Client: The target is an ACR family protein from Xanthomonadales, possibly a single domain of it: MKTWFLAVLVLLAGCANAASPTYTPVTVVLHGQRFSVELATDNAQRQRGLMMRQSLPADHGMLFVFPRTEPQAFWMKNTLIPLDMLYFDAARQLVSMQLSVPPCRADPCPVYPSEGPARYVLELSGGTARRTGVQPGDELKIEGEIGPVR

The starting design is a 66-residue minibinder: QVFDLDKDGDIDDDLLKVLNELFELMADLDEKVYKAMIDFFSYKFPNYDFSFVEEDGKKVLKAEKK

In silico complex, binder last:
Amino acid sequence: MKTWFLAVLVLLAGCANAASPTYTPVTVVLHGQRFSVELATDNAQRQRGLMMRQSLPADHGMLFVFPRTEPQAFWMKNTLIPLDMLYFDAARQLVSMQLSVPPCRADPCPVYPSEGPARYVLELSGGTARRTGVQPGDELKIEGEIGPVR
Amino acid sequence: QVFDLDKDGDIDDDLLKVLNELFELMADLDEKVYKAMIDFFSYKFPNYDFSFVEEDGKKVLKAEKK
Repeated sequence: MKTWFLAVLVLLAGCANAASPTYTPVTVVLHGQRFSVELATDNAQRQRGLMMRQSLPADHGMLFVFPRTEPQAFWMKNTLIPLDMLYFDAARQLVSMQLSVPPCRADPCPVYPSEGPARYVLELSGGTARRTGVQPGDELKIEGEIGPVR
Repeated sequence: QVFDLDKDGDIDDDLLKVLNELFELMADLDEKVYKAMIDFFSYKFPNYDFSFVEEDGKKVLKAEKK
């Protein structure tokens, strides 16, 4: 009787404590502004980025997450809309940015390096960083689960 | 999206040529951007010294093995 009751409690506790969804949307906060983000956490996702997107909502973007903090470089290959590129260090502080980077529809495309080692890169619709008023040293707050980074 | 160099820590003449073709698209850049490029390539290819030199009115990336 006691053992069967304990087994029932474990099952109920297991159901009540269902693991957090592995695909919960991620939100970032930067300079008091909230953005929903798609994640790029492996090499294929980071290389695809926002390619071929026809539009991007003003409160939406992509967060690139790297397994190491190192110099990064981005480009706009097959990117059809202008983007802001924001580079963050391991402490999630803004270290440099490229604003309203123009589309590039055909090779060759210009390259845009970070001004120092970066762990995170946030891409937003072009003009968003200016409207938001971000400054170097501003902290990126991340709400939600990023998951494995490769 | 990320610009990634999938190389084994070596620069060959073909890669350097491709990189310089990309840099010809870039207008007059701030010195901070040229420095950031040097830092990026020096990190990716630690056995090389990189510099930009003027050739025929263009900035050209040079790589010299240490």

Where do they meet?

Consultant: The binder's first three residues lie along the target's Ala73 to Trp75 and reach Arg46, Gln47 and Phe66. The end of binder helix 1 and the following loop meet a proline-rich target loop, Pro108 to Pro113. Binder helix 2 covers part of that loop and extends to the target's Glu115, Glu70 and Pro71. All structures here are computed, and each change in binding reflects how a predictive model rates the interface, not a measurement.

Client: What does p.Leu25Lys do to the starting design?

Consultant: It scores level with its parent, the best design so far, and is not kept. In helix 1, Leu25 rests on the target's Pro108, Cys109 and Pro110. Lysine retains only Pro108 but hydrogen-bonds to its backbone, while binder Asp4 gains a hydrogen bond to the target's Gln47. The polar gains may offset the lost packing.

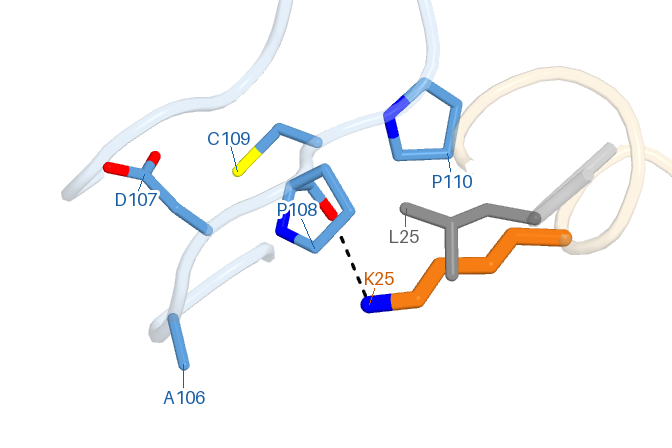
The p.Leu25Lys edit near Pro108, Cys109 and Pro110, with the old side chain gray, the new one orange and target residues blue. Only one of the repeated predictions is pictured each time, with dashes for its possible hydrogen bonds; the discussion ignores those that don't recur across predictions.

Client: And p.Met26Gln, in the loop after helix 1?

Consultant: Computed binding goes up, and this becomes the parent. Methionine touches only the target's Pro110. Glutamine keeps that contact, adds Val111 and hydrogen-bonds to the Val111 backbone. An amide of about methionine's length can pair with exposed backbone, which plausibly contributes to the gain.

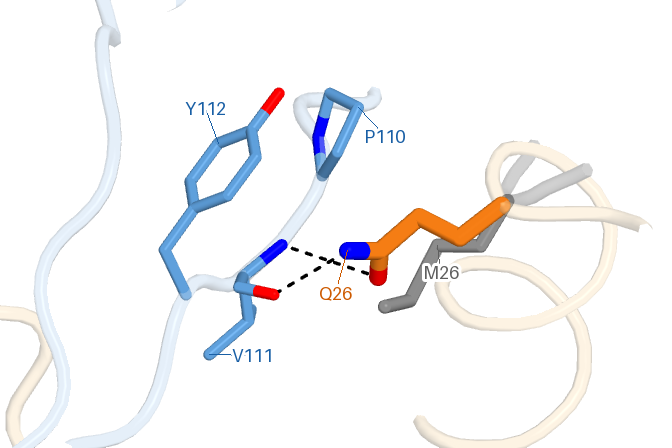
The p.Met26Gln edit beside the target's Pro110, Val111 and Tyr112.

Client: What about p.Leu22Ile?

Consultant: It is predicted to bind better and is carried forward. This helix 1 position shifts its contact from the target's Pro108 to Pro110 and Val111, although binder Val2 loses touch with the target's Gln47. Both side chains are hydrophobic and equal in size, so isoleucine's branching, closer to the backbone, probably fits this patch better.

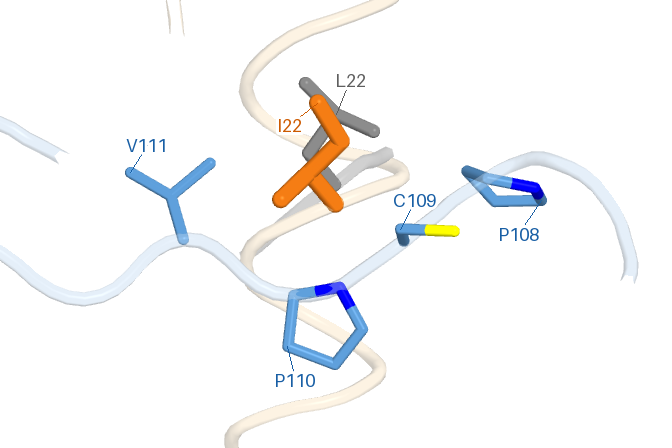
The p.Leu22Ile edit with target residues Pro108 to Val111.

Client: How does p.Phe3Ser/p.Ala36Ser/p.Met37Lys fare?

Consultant: It scores far below the parent and is dropped. The binder cannot be placed reliably, so there are no new contacts to read. In the parent, Phe3 lies against the target's Ala73, Phe74, Trp75 and Val111, while in helix 2 Ala36 meets Pro113 and Glu115, and Met37 meets Val111 and Pro113. Putting polar groups on this largely nonpolar surface is a likely cause, but the blame cannot be assigned to one edit.

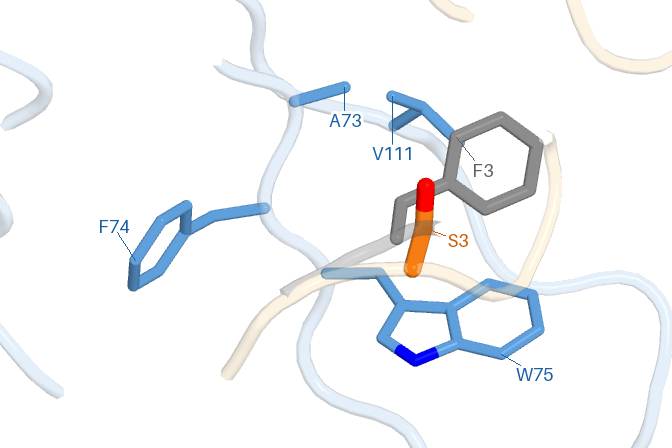
The p.Phe3Ser edit with the target's Ala73, Phe74, Trp75 and Val111.

Client: Take p.Gln1Asn/p.Gln26Asn/p.Phe40Asp.

Consultant: Computed binding falls steeply, again without a trustworthy pose, and the parent stands. Gln1 normally hydrogen-bonds to the target's Trp75, Lys77, Thr79 and Glu123, Gln26 bonds to Val111, and Phe40 in helix 2 covers Pro71, Gln72 and Ala73. Shorter amides may fall short of their partners, and aspartate puts a charge in place of a ring. Any or all of these could matter.

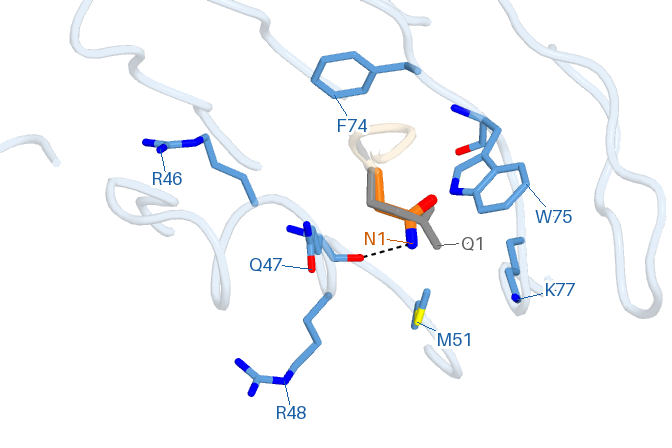
The p.Gln1Asn edit among the target's Gln47, Arg48, Met51, Trp75 and Lys77.

Client: What happens with p.Lys32Glu?

Consultant: This variant is predicted to bind worse, so lysine stays. Lys32, in helix 2, lies against the target's Glu115, whereas glutamate hardly reaches it. Repulsion between two negative side chains is the natural inference.

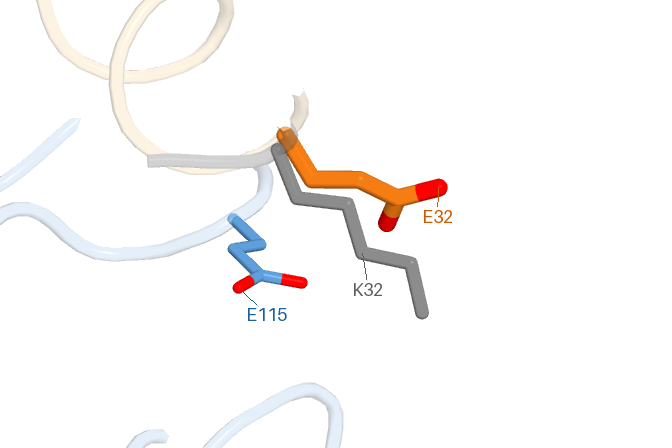
The p.Lys32Glu edit opposite the target's Glu115.

Client: And p.Asp39Leu, further along that helix?

Consultant: Computed binding holds steady, and the edit is left behind. Aspartate only grazes the target's Pro71, and leucine settles against it. One added nonpolar contact here apparently counts for little.

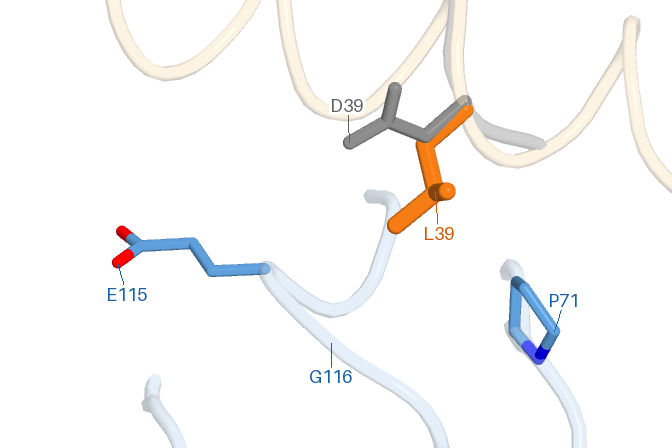
The p.Asp39Leu edit with the target's Pro71, Glu115 and Gly116.

Client: What does p.Met37Phe give?

Consultant: It scores above the parent and replaces it. Both side chains contact the target's Val111 and Pro113, so the partners alone do not explain the gain. A flat, rigid ring may cover valine and proline more fully than flexible methionine does.

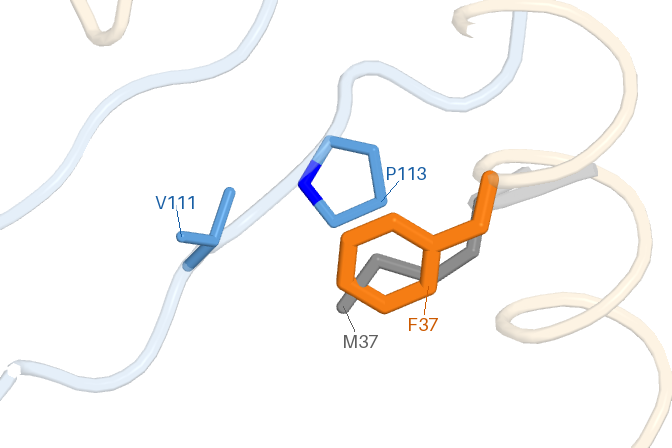
The p.Met37Phe edit beside the target's Val111 and Pro113.

Client: How about p.Val2Ala, in the N-terminal loop?

Consultant: Predicted binding is essentially unchanged, and valine stays. Alanine gives up the target's Phe66 but still touches Arg46 and Phe74, and the backbone-to-backbone hydrogen bond with Arg46 survives. That bond needs no particular side chain, which may explain the tolerance.

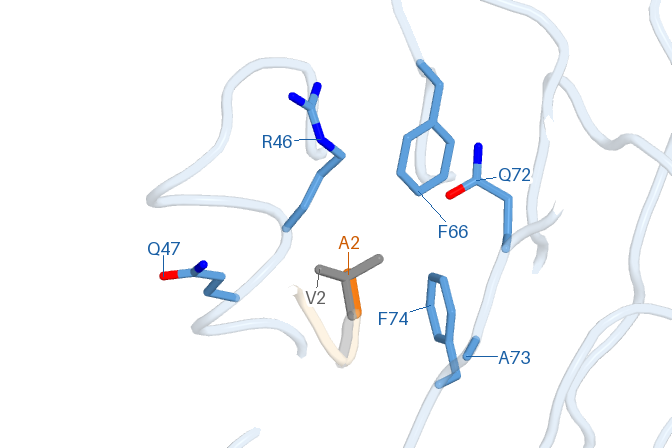
The p.Val2Ala edit with the target's Arg46, Phe66 and Phe74.

Client: What of p.Tyr43Phe, in helix 2?

Consultant: It scores about the same as the parent and is not adopted. Removing the hydroxyl ends a hydrogen bond to the target's Glu70, but the ring still lies on Glu70 and Pro71. Binder Gln1 also loses its packing against the target's Lys77. Neither loss seems to matter much.

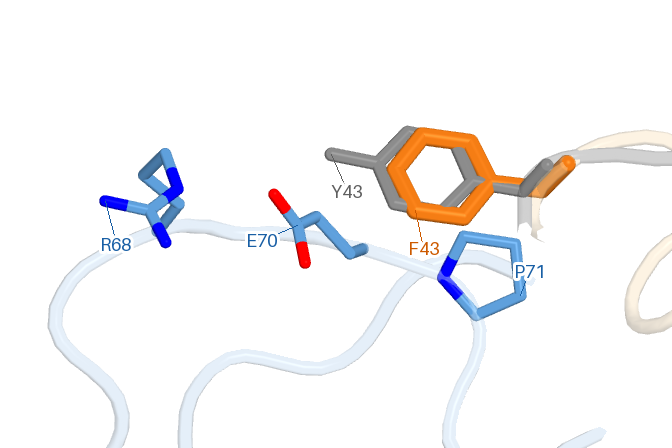
The p.Tyr43Phe edit near the target's Arg68, Glu70 and Pro71.

Client: And p.Gln26Lys?

Consultant: The variant is predicted to bind far worse, so glutamine remains. Lysine still touches the target's Pro110 and hydrogen-bonds to the Val111 backbone, but its packing moves from Val111 to Tyr112, and binder Val33 loses the target's Pro113. The hydrogen bond alone is evidently not enough. A longer, charged side chain may disturb how helix 2 sits.

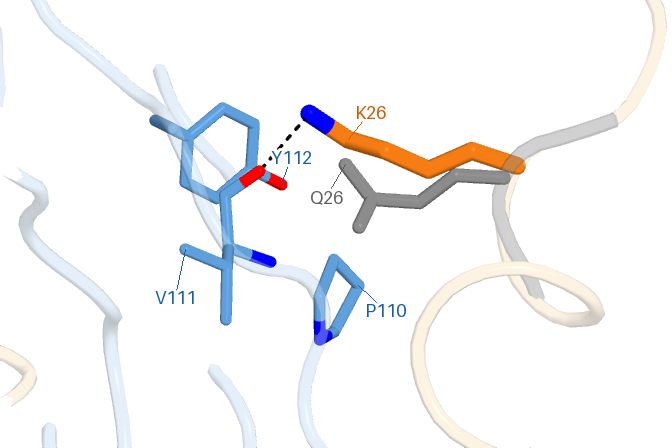
The p.Gln26Lys edit with the target's Pro110, Val111 and Tyr112.

Client: How does p.Val2Ile/p.Leu25Lys/p.Ala36Ser do?

Consultant: Computed binding goes up, and all three edits enter the parent. Ile2 keeps valine's contacts, adds the target's Gln47 and makes a backbone hydrogen bond to Trp75. Lys25 keeps Pro108 but loses Pro110, and Ser36 keeps Pro113 but loses Glu115. Elsewhere, binder Asp4 gains a hydrogen bond to the target's Asn43, while Gln1 stops packing against Lys77 and Ile22 against Pro110.

The fuller N-terminal contact is an appealing explanation, and p.Leu25Lys alone was neutral on an earlier parent, but nothing isolates the cause. We do learn that Ser36 can be tolerated, which points toward Ser3 or Lys37 in the earlier variant containing all three.

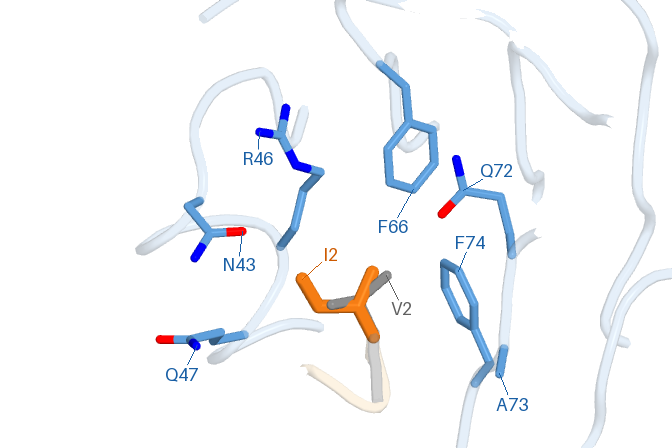
The p.Val2Ile edit among the target's Asn43, Arg46, Gln47, Phe66 and Phe74.

Client: What does p.Gln26Lys do on this new parent?

Consultant: Once more it scores far below, and it is discarded. Like glutamine, lysine touches the target's Pro110 and bonds to the Val111 backbone. Binder Ser36 gains a hydrogen bond to the backbone of the target's Ser114, but Asp4 loses its bond to Gln47, and Val33 again leaves Pro113. That recurring loss suggests the damage spreads beyond position 26.

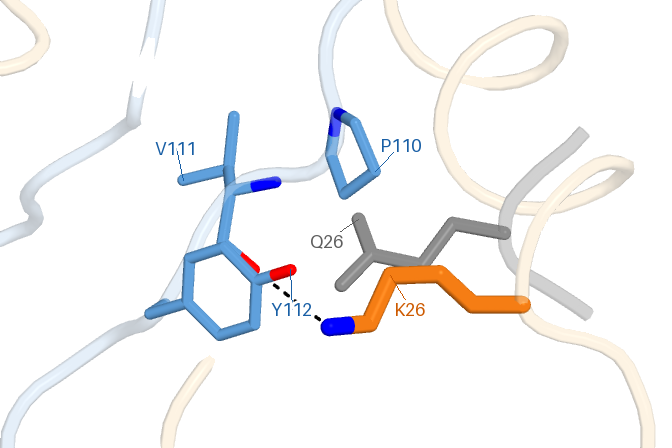
The p.Gln26Lys edit on the updated parent, with the target's Pro110, Val111 and Tyr112.

Client: And going back to methionine, with p.Gln26Met?

Consultant: Computed binding goes down, so the parent keeps glutamine. Methionine touches the target's Pro110 and Val111 but cannot make the hydrogen bond to the Val111 backbone. This mirrors the earlier gain and supports a role for the neutral amide.

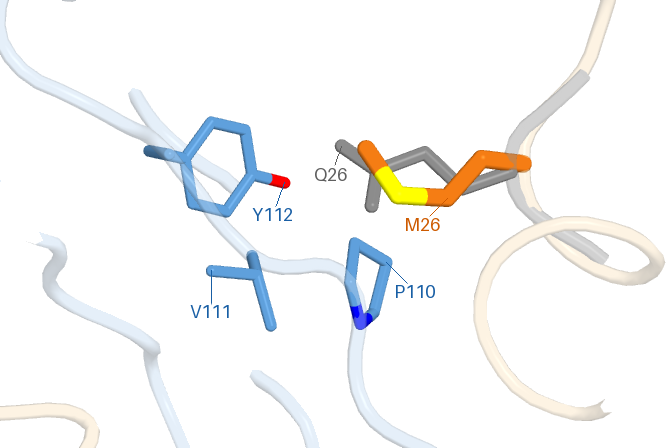
The p.Gln26Met edit next to the target's Pro110, Val111 and Tyr112.

Client: How does p.Tyr43Phe fare on this parent?

Consultant: It scores neither above nor below to any clear degree, and tyrosine stays. The ring keeps the target's Glu70 and Pro71 while the hydrogen bond to Glu70 disappears. On two parents, then, the hydroxyl looks dispensable.

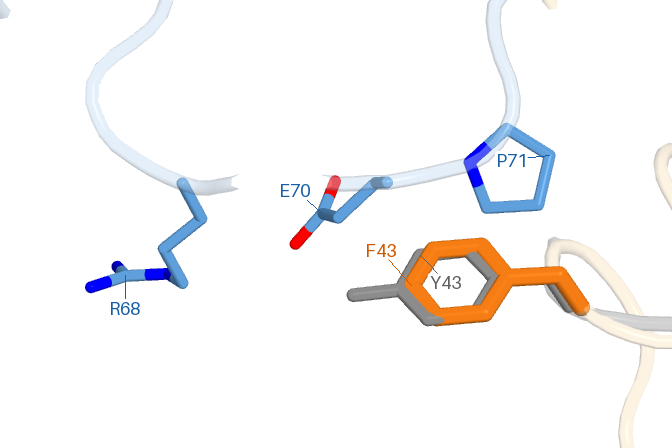
The p.Tyr43Phe edit on the updated parent, with the target's Arg68, Glu70 and Pro71.

Client: What about p.Gln26Trp?

Consultant: It is predicted to bind much worse and is set aside. Tryptophan touches the target's Pro110 but makes no bond to Val111, and binder Val33 loses Pro113, as it does with lysine. Methionine lacks the bond too yet costs less, so the bulky ring probably also disrupts the neighboring fit.

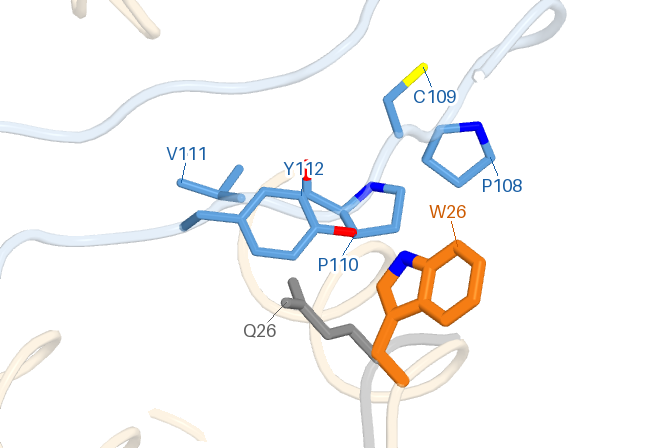
The p.Gln26Trp edit with target residues Pro108 to Tyr112.

Client: And p.Gln1Thr, at the N-terminus?

Consultant: Computed binding stays about where it is, and the parent is unchanged. Threonine loses the hydrogen bonds to the target's Lys77 and Glu123 and the packing against Trp75. It bonds to the Gln47 backbone instead and adds contacts with Arg48 and Gly49. The backbone pairing with Trp75 persists, so this position seems to have more than one workable arrangement.

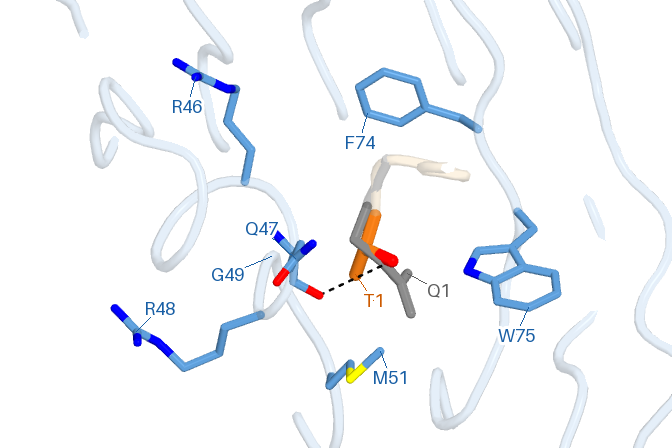
The p.Gln1Thr edit among the target's Gln47, Arg48, Gly49, Met51 and Trp75.

Client: What does p.Phe3Ile do?

Consultant: It scores below the parent, so phenylalanine is retained. Isoleucine keeps the backbone bond with the target's Ala73 and touches the same Ala73, Phe74, Trp75 and Val111. Binder Gln1 gains contact with the target's Arg48, while Asp4 loses its bond to Asn43. With the local partners unchanged, the reason is uncertain, but a broad ring may fill this partly aromatic site better.

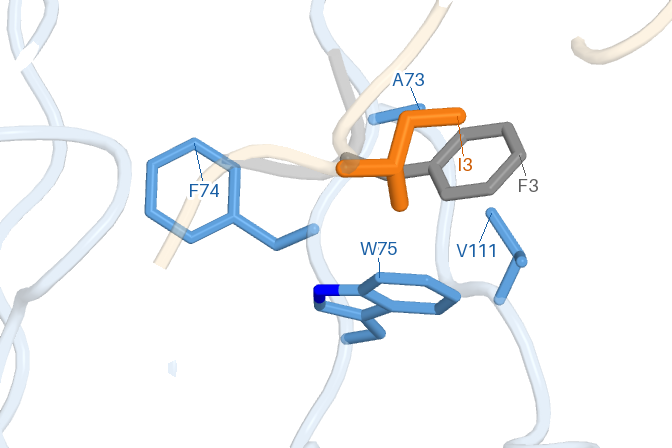
The p.Phe3Ile edit beside the target's Ala73, Phe74, Trp75 and Val111.

Client: Which design comes out best overall?

Consultant: The one carrying p.Val2Ile/p.Leu22Ile/p.Leu25Lys/p.Met26Gln/p.Ala36Ser/p.Met37Phe. It is predicted to bind far better than the starting design, and its interface is modelled with confidence.

Its sequence is: QIFDLDKDGDIDDDLLKVLNEIFEKQADLDEKVYKSFIDFFSYKFPNYDFSFVEEDGKKVLKAEKK

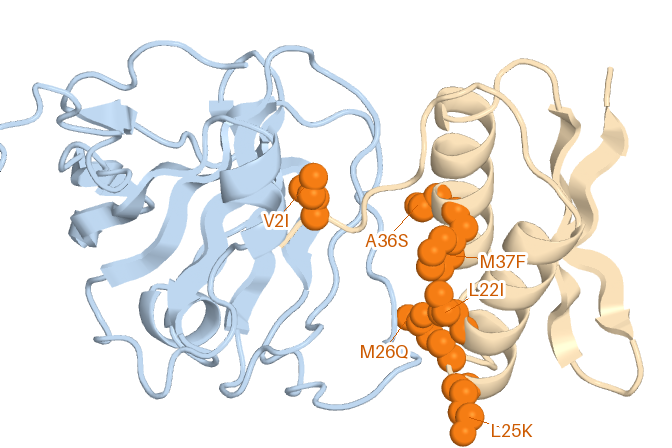
The whole final complex, with the target pale blue, the binder pale orange and side chains that differ from the start as orange spheres.

Client: So what does this target want from a binder?

Consultant: The predictions favor an N-terminal segment whose backbone pairs with the target's Arg46, Ala73 and Trp75. Binder positions 1 and 2 tolerate some variation, while position 3 prefers phenylalanine to isoleucine. Against the target's proline-rich loop, they favor isoleucine at 22, an aromatic ring at 37 and especially glutamine at 26, whose neutral amide bonds to the Val111 backbone, with Val33 seated on Pro113.

Along helix 2, Lys32 forms a modelled salt bridge with the target's Glu115. Binder Phe40 and Tyr43 cover the area around Pro71, though Phe40 is never changed alone and the Tyr43 hydroxyl seems optional. Positions 25 and 39 appear forgiving.

The predictions argue against lysine, tryptophan or methionine at 26, against a negative charge at 32, and against replacing several of the main contact residues with shorter or more polar ones at once.